Mutating an antibody Fv against inosine-5'-monophosphate dehydrogenase from Methanosarcinales

Target sequence: MKIKEIMTKDVICCSPDDPVKHVSQLLRENKISGIPVVHDDKVVGIITGKDILKLLEVPEKNTMLWLPSPFEVIEVPIRELINWEEAKHALDDVGIKKASEIMSQPVITASPENSLEAVASKMVKHNVNRIPIVEDGHLVGIITRQNVIAGLSLSDNGNSMDEE

Starting heavy and light chains, each numbered sequentially: VH: EVQLQQSGPVLVKPGASVKISCKASGYTFTKYDMHWVRQSNGKSLEWIGRIEPEKGYTSYKHNFKDKASLTVDKSSSTAYMELHSLTSEDSAVYYCARGSRAYWGQGTTLTVSS VL: QAVVTQESALTTSPGETVTLTCRSSTGAVTKNNYVNWVQEKPDHLFTGLIAGTSYRTPGVPARFSGSLIGDKAALTITGAQTEDEAIYFCALDYNFQWVFGGGTKLTVL

A model of the two together, with the target as the first chain:
């Protein structure tokens, strides 16, 4: 089975100049956990909810509720925090950073002609949950761990795999 | 076919400002950055800056931050570079270039002469 | 503040294979540097050859190829022709800014 048969073709992307706030909105609005960063029609990085969460890592005494959608969490747990002003500054600082400042590099990519097994091996080897699919230097799709798992089940059921 | 058509040669006095245009055709103008480069002494190439046409994001080489201003007109698919406070050292051939496919304009000769 | 270095001049003969290199002062050249190769012919005529390390611009003859060799980017001309006599520049991308090499003058005798 080739990746082009099971990959997601309508890839939601962002620019390296986009604010992290915009990237977070794209992740939430499109119900996806990772987004390629594209510049000049080339994949230059990838951003996951984990990458955004790392920006919200507050040292010391904050043990609360820094989930993959930090801007939605703000209204409840932050009002309960001892360090409200510190939390407020951290959230403001996250919103103004650029995608290029937090994206993962180098980008692990694959070809649409690669096999399911080859891509699964890349995911394990590089410890990544999603891989942009590139043909002739251009983004043509994305494959997720969910796509791979669903592709393994296609012999019996043929279910859609695009859940992020 | 991708084409980048630049405005014609310019002769100005020191201290002047000029605006060089680069009209793009044959591709979706907003999908690719427009870069600006100059060639001095006929050999060295120097990157000036780039503009992302959809949202107007710019970045410049540090020594051009006060020298160059990049803009676009999306409706005409045209990129512009305005050069300020010109000196004889700014005399060069200026090119627009699309990054991804290495398409270049024909060049605009700028001569700054007293 | 990377410095990009190319051979200043190379000489080859028609039919020979020649390789031009492009080196970075900051370390090994990688695919994340999105190497571009451009050809300058007389009268300041610039033609893009290779983008993104190895992707040949449409219309560029197949004898031109781009690659990474060791720590350097490379432009290889397989079966050089007399019209390939030109100056060849590489450009490396550092955080979406371009740094050009000094150019290699290729002479074909």
């Amino acid at each position: 089975m080739k990746i082009k048969e099971i990959m997601t073709k309508d890839v939601i992307c962002c620019s390296p100049d986009d604010p992290v706030k915009h990237v977070s909105q794209l992740l939430r609005e499109n119900k996806i956990s990772g987004i390629p960063v594209v510049h000049d029609d080339k994949v230059v990085g990838i951003i996951t909810g984990k990458d955004i969460l790392k920006l919200l890592e507050v040292p010391e005494k904050n043990t609360m509720l820094w989930l993959p959608s930090p801007f939605e969490v703000i209204e409840v747990p932050i009002r309960e925090l001892i360090n409200w002003e510190e939390a407020k500054h951290a959230l403001d600082d996250v919103g103004i950073k650029k995608a290029s400042e937090i994206m993962s590099q180098p980008v692990i990519t694959a070809s649409p002609e690669n096999s399911l097994e080859a891509v699964a091996s890349k995911m394990v080897k590089h410890n990544v949950n999603r891989i942009p699919i590139v043909e002739d230097g251009h983004l043509v799709g994305i494959i997720t761990r969910q796509n791979v798992i669903a592709g393994l089940s296609l012999s019996d059921n043929g279910n859609s795999m695009d859940e992020e | 076919e991708v084409q980048l058509q630049q405005s014609g040669p310019v002769l100005v006095k020191p201290g002047a400002s000029v605006k060089i245009s680069c009209k793009a055709s044959g591709y979706t103008f907003t999908k690719y950055d427009m870069h600006w480069v100059r060639q001095s002494n006929g050999k060295s190439l120097e990157w000036i800056g780039r503009i992302e046409p959809e949202k107007g994001y710019t970045s410049y080489k540090h020594n051009f931050k006060d020298k160059a201003s990049l803009t676009v007109d999306k409706s005409s698919s045209t990129a512009y570079m305005e050069l300020h406070s010109l000196t004889s050292e700014d005399s060069a051939v200026y090119y627009c270039a699309r990054g991804s496919r290495a398409y270049w304009g024909q060049g605009t000769t700028l001569t700054v002469s007293s | 503040q990377a410095v990009v270095t190319q051979e200043s001049a190379l000489t080859t003969s028609p039919g020979e294979t020649v390789t031009l290199t492009c080196r970075s002062s900051t370390g090994a050249v990688t695919k994340n540097n999105y190497v571009n190769w451009v050809q300058e012919k007389p009268d300041h005529l610039f033609t893009g050859l290779i983008a993104g390390t190895s992707y040949r611009t449409p219309g560029v003859p197949a004898r031109f190829s781009g690659s990474l060799i060791g720590d350097k980017a490379a432009l290889t001309i397989t079966g050089a022709q007399t019209e390939d006599e030109a100056i060849y520049f590489c450009a490396l991308d550092y955080n979406f800014q371009w740094v050009f090499g000094g150019g290699t003058k290729l002479t074909v005798l």

All structures and binding effects described here were computed, and none was measured.

1. Predicted binding by the heavy Y57→F/light Y55→P candidate trailed that of the starting design, which remained the baseline. The mutations removed a hydroxyl from CDR-H2 and replaced an aromatic ring in CDR-L2 with rigid proline. Neither design had a reliable pose, so contacts could not explain the decline.

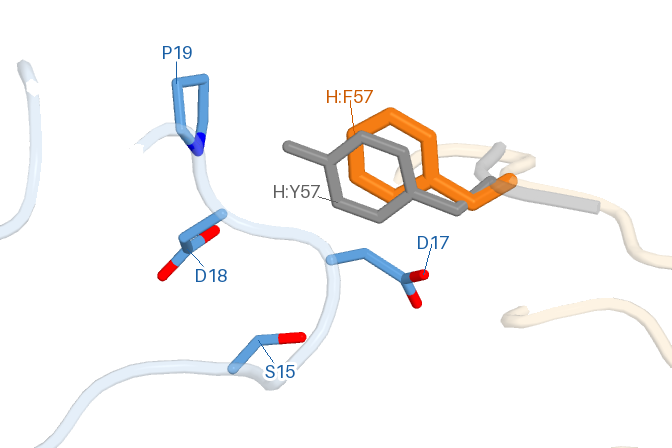
Heavy Y57→F with target S15, D17, D18 and P19; in the close-ups, old side chains are gray, new ones orange and target residues blue. These views use one predicted model apiece and draw its polar contacts as dashes; the discussion ignores those that don't recur across predictions.

2. The heavy D33→Q/light F96→M candidate showed reduced predicted binding and was discarded. CDR-H1 lost a negative charge, and CDR-L3 exchanged a ring for a flexible hydrophobic side chain. The placement on the target remained uncertain.

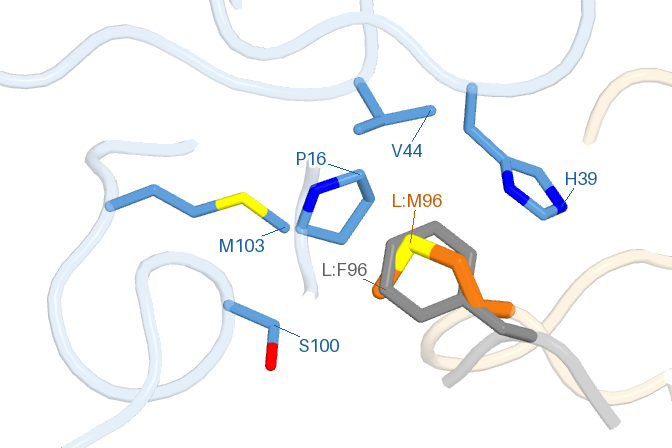
Light F96→M with target P16, H39, V44, S100 and M103.

3. With heavy S100→W/light F96→E installed, the Fv was expected to be an inferior binder, and the baseline stood. These mutations added bulk to CDR-H3 and charge to CDR-L3, but yielded no dependable pose from which to judge either.

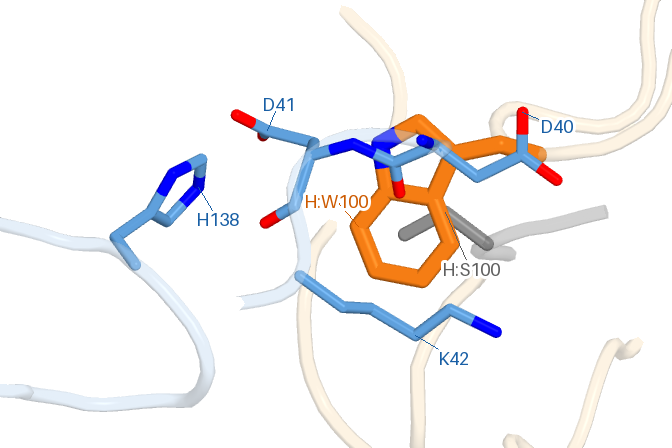
Heavy S100→W with target D40, D41, K42 and H138.

4. In the heavy R50→Y/light Y55→T candidate, the modelled bond with the target was weaker than in the baseline, so neither mutation was kept. CDR-H2 gave up a positive charge and CDR-L2 a ring. With the complex still poorly defined, the cause was unclear.

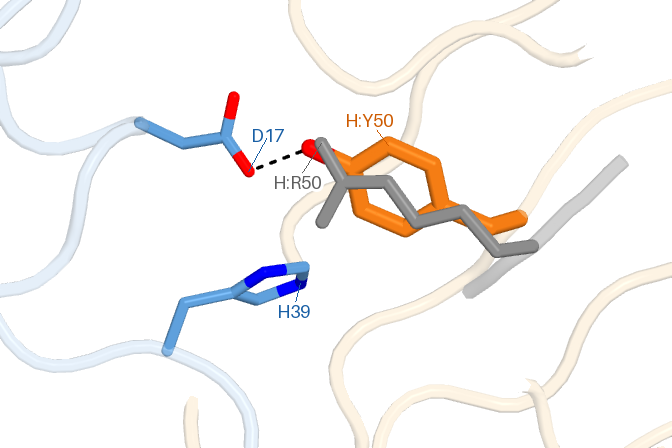
Heavy R50→Y with target D17 and H39.

5. Computed binding by the heavy K31→Y/Y57→K candidate fell behind that of the baseline, which was retained. The pair in effect swapped a lysine and a tyrosine between CDR-H1 and CDR-H2, again without producing an interpretable interface.

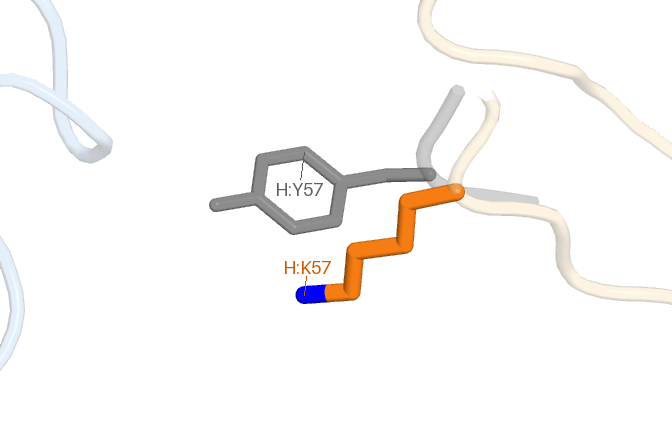
Heavy Y57→K, with the old binder laid onto the new pose and no target residue near enough to draw.

6. The heavy S100→G candidate showed greatly improved predicted binding and became the baseline. A credible pose emerged, in which the backbone of this CDR-H3 glycine formed a hydrogen bond with target D40. Glycine has no side chain and can adopt unusual backbone angles, so it may have let the loop approach the aspartate more closely. As the only mutation, it accounted for the gain.

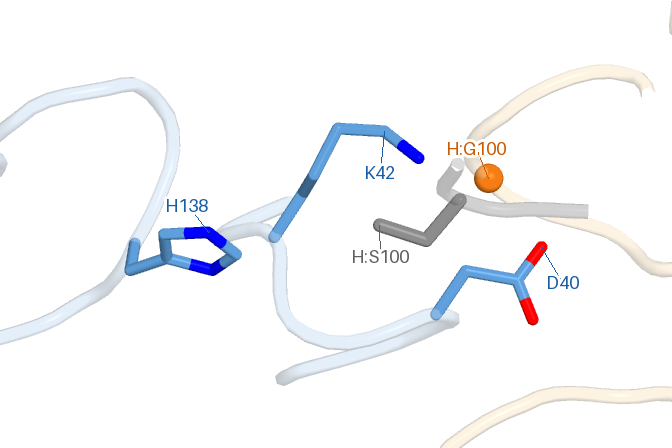
Heavy S100→G with target D40, K42 and H138.

7. With heavy Y32→E/G100→Y installed, the Fv was predicted to be a much inferior binder, and both mutations were dropped. In the baseline, heavy Y32 of CDR-H1 rested against target D40 and D41, while heavy G100 bonded to D40. The candidate had no reliable pose. Repulsion between glutamate and the aspartates, or crowding by the new tyrosine, could each have contributed.

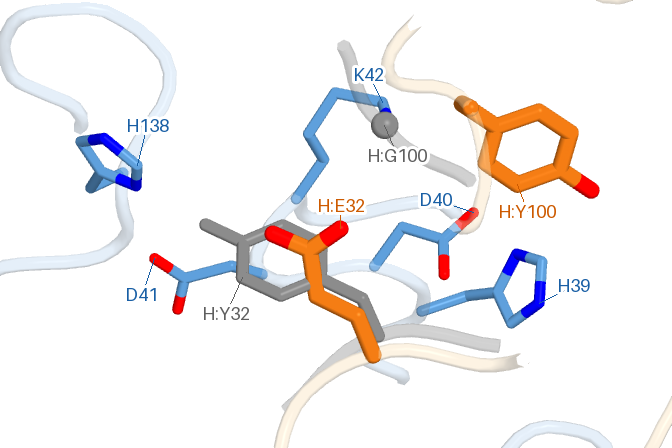
Heavy G100→Y/Y32→E, laid onto the earlier pose, with target H39, D40, D41, K42 and H138.

8. In the heavy Y57→K/light N95→K candidate, the computed bond was weaker, leaving the baseline unchanged. Heavy Y57 had lain against target D17 and hydrogen-bonded to D18; the lysine instead formed a salt bridge with D17. Light N95 in CDR-L3 had grazed target S100, whereas its replacement made no persistent contact. The pose shifted, bringing heavy D33 against target D40 and pairing light D93 with target K42, but placing heavy E52 near the similarly charged target D17. Salt bridges from heavy R50 to target D17 and heavy K55 to target D18 disappeared, as did the heavy G100 hydrogen bond. The new contacts apparently did not repay these losses.

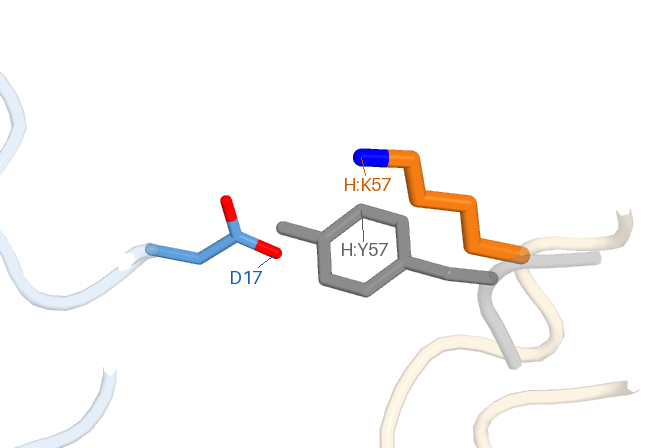
Heavy Y57→K with target D17, the old binder laid onto the new pose.

9. Predicted binding by the heavy Y32→A/D33→E candidate lagged far behind that of the baseline, and it was rejected. Heavy Y32 had covered target D40 and D41. Heavy D33 had packed against and hydrogen-bonded to target H39, and made a backbone hydrogen bond with D40 despite their like charges. No trustworthy pose survived. Alanine removed the ring, and glutamate's extra length may have spoiled a close polar fit.

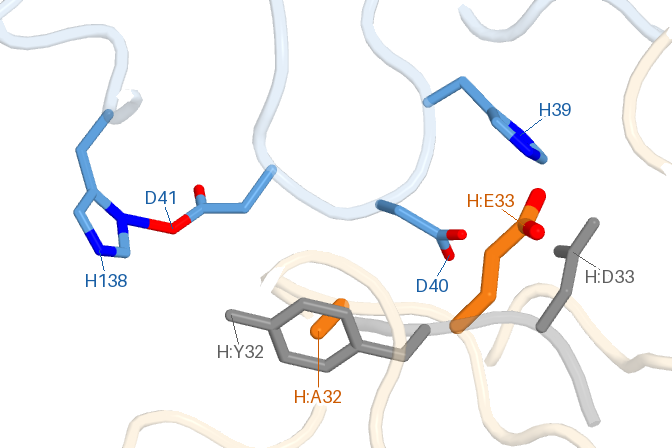
Heavy D33→E/Y32→A with target H39, D40, D41 and H138.

10. The heavy E54→K/light Y55→D candidate showed improved predicted binding and was adopted as the baseline. Light Y55 had made no lasting contact, whereas the aspartate formed a salt bridge with target K42. Heavy position 54, in CDR-H2, had no stable contact before or after, although a positive charge might suit this aspartate-rich surface at a distance. The two contributions could not be separated.

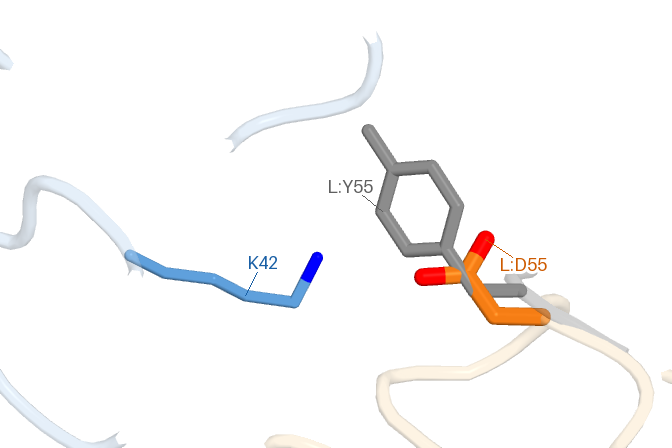
Light Y55→D with target K42.

11. With heavy Y32→H/light F96→D installed, the Fv was expected to bind far less well, so the baseline was kept. Heavy Y32 had packed against target D40 and D41 and hydrogen-bonded to D41, while light F96 had nestled against target P16, H39 and S100. The candidate could not be placed with confidence. Histidine offers a smaller ring, and aspartate would plausibly be a poor substitute for phenylalanine's broad nonpolar face.

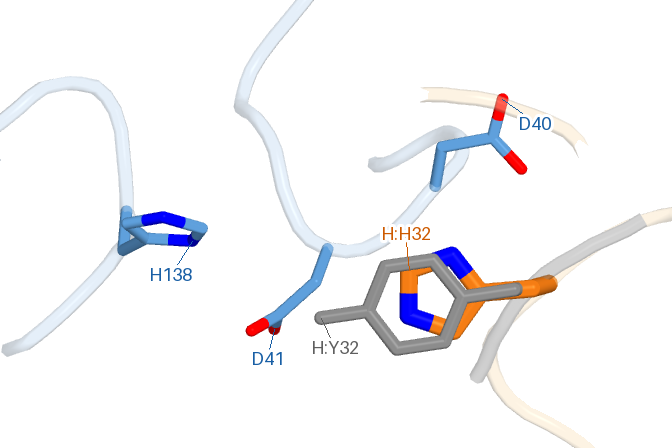
Heavy Y32→H, laid onto the earlier pose, with target D40, D41 and H138.

12. In the heavy Y57→V/light Y34→F candidate, the modelled bond was much weaker, and neither mutation was carried forward. Valine only brushed target D17, losing the tyrosine's packing there and its hydrogen bond to D18. In CDR-L1, light F34 packed against target K42 and V44, where tyrosine had just reached V44. Heavy K31 gained a salt bridge with target D41, and light N32 met target P106. However, heavy R50 lost its salt bridge with target D17, and heavy E52 moved near that same acid. Disruption around D17 probably outweighed the gains.

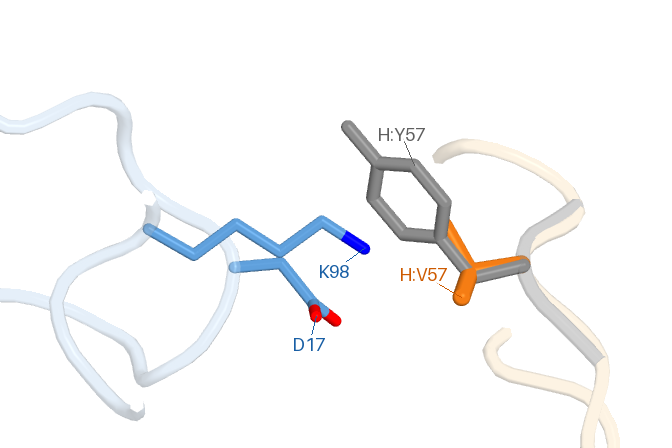
Heavy Y57→V with target D17 and K98, the old binder laid onto the new pose.

13. Computed binding by the heavy G99→P candidate fell far short of the baseline, which stayed in place. This CDR-H3 glycine had made only slight contact with target D40, yet proline alone left the pose undefined. Its added bulk or restricted backbone may have disturbed the loop that presented heavy G100.

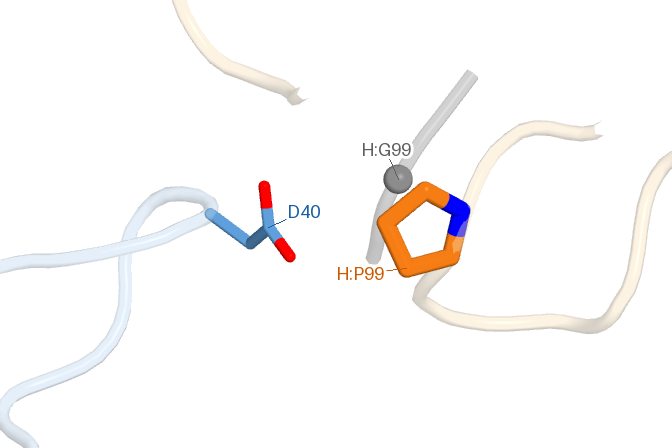
Heavy G99→P with target D40.

14. The heavy P53→T/G99→L candidate showed sharply reduced predicted binding and was set aside. Heavy P53 in CDR-H2 had no consistent target contact, and heavy G99 had lightly touched target D40. The pose again became unreliable, consistent with little room at position 99, although losing the proline could also have reshaped CDR-H2.

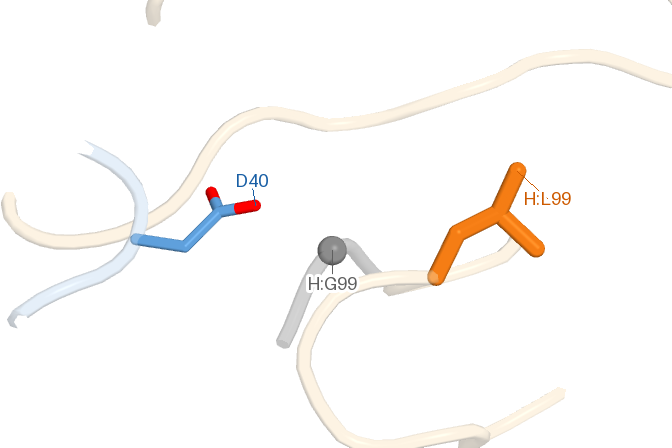
Heavy G99→L, laid onto the earlier pose, with target D40.

15. With light Y94→V/Q97→R installed, the Fv was predicted to be a superior binder and became the baseline. Neither CDR-L3 position held a persistent target contact before or after, so their contacts did not explain the gain. An indirect effect on the neighbouring light F96 was possible but untested.

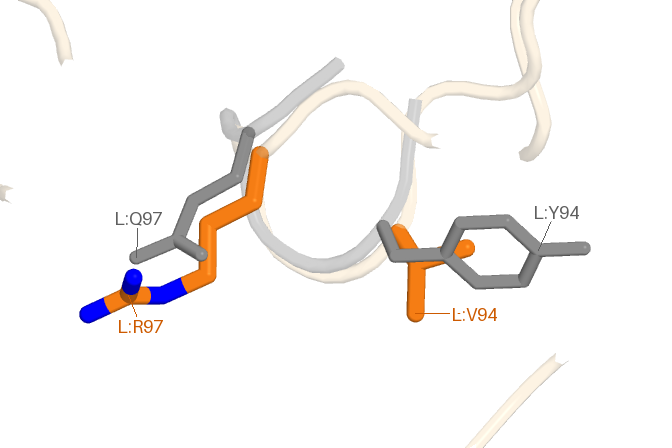
Light Y94→V/Q97→R, with no target residue near enough to draw.

16. In the heavy K31→S/K55→S candidate, the predicted bond was far weaker, and the baseline was retained. Heavy K31 had engaged target D41 through packing, a salt bridge and a hydrogen bond between backbones. Heavy K55 had formed a salt bridge with target D18. Short, neutral serines could reproduce neither charge pair, which may explain why no dependable pose remained.

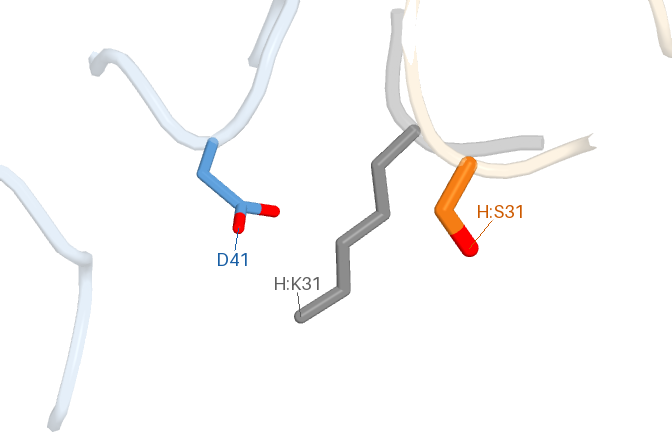
Heavy K31→S with target D41.

17. Modelled binding by the heavy Y32→F/G99→K candidate trailed that of the baseline by a wide margin, and it was discarded. Phenylalanine preserved the packing against target D40 and D41, and lysine turned a glancing contact with D40 into a salt bridge. However, the backbone hydrogen bond from heavy G100 to target D40 was lost. As with proline and leucine, a larger residue at position 99 may have displaced the loop, though the missing tyrosine hydroxyl could also have mattered.

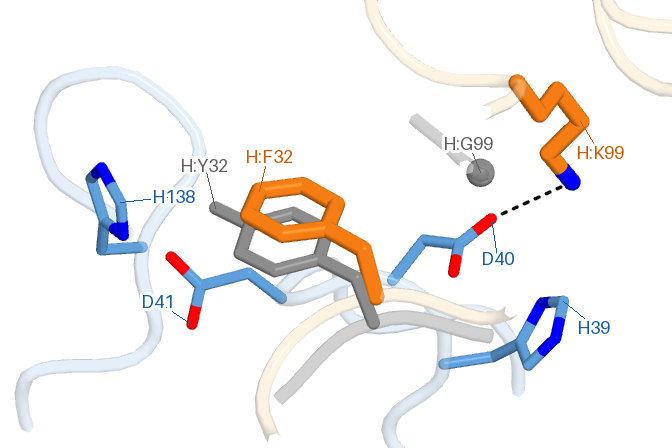
Heavy Y32→F/G99→K with target H39, D40, D41 and H138.

The best design overall was candidate 15, carrying heavy E54→K/S100→G and light Y55→D/Y94→V/Q97→R. Its predicted binding far exceeded that of the starting design, and its interface was modelled with moderate confidence.

Final sequences: VH: EVQLQQSGPVLVKPGASVKISCKASGYTFTKYDMHWVRQSNGKSLEWIGRIEPKKGYTSYKHNFKDKASLTVDKSSSTAYMELHSLTSEDSAVYYCARGGRAYWGQGTTLTVSS VL: QAVVTQESALTTSPGETVTLTCRSSTGAVTKNNYVNWVQEKPDHLFTGLIAGTSDRTPGVPARFSGSLIGDKAALTITGAQTEDEAIYFCALDVNFRWVFGGGTKLTVL

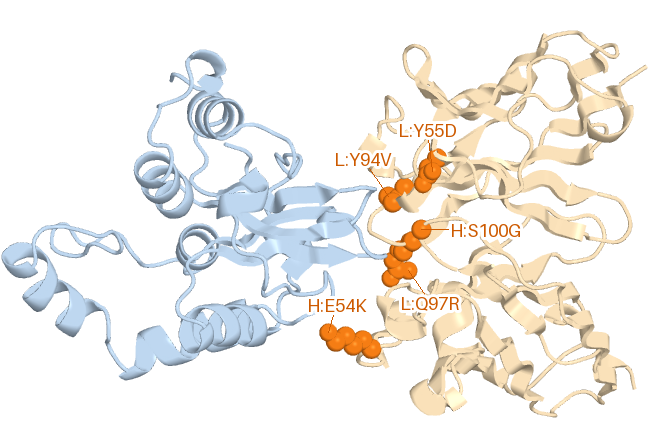
The whole final complex, with the target pale blue, the binder pale orange and side chains that differ from the start as orange spheres.

The predictions favored a binder that engaged two acidic loop segments of the target. At target H39, D40 and D41, they favored lysine at heavy 31 for a salt bridge, tyrosine at heavy 32 for packing and a short aspartate at heavy 33 for hydrogen bonds. Glycine was preferred at heavy 99 and 100, with the latter's backbone bonding to D40. At target D17 and D18, positive heavy R50 and K55 supplied salt bridges, while heavy Y57 offered both a ring and a hydrogen bond. Aromatic light F96 covered target P16, H39, S100 and M103. Light D55 may have helped by pairing with target K42, although that bridge was not among the final model's principal contacts.

The predictions disfavored enlarging either CDR-H3 glycine, replacing the contacting aromatic residues, removing the positive charges that faced target aspartates, and gaining a salt bridge at the expense of the heavy G100 backbone bond. Only heavy S100→G and G99→P were tested alone, so the other preferences remained inferences from paired mutations and modelled contacts.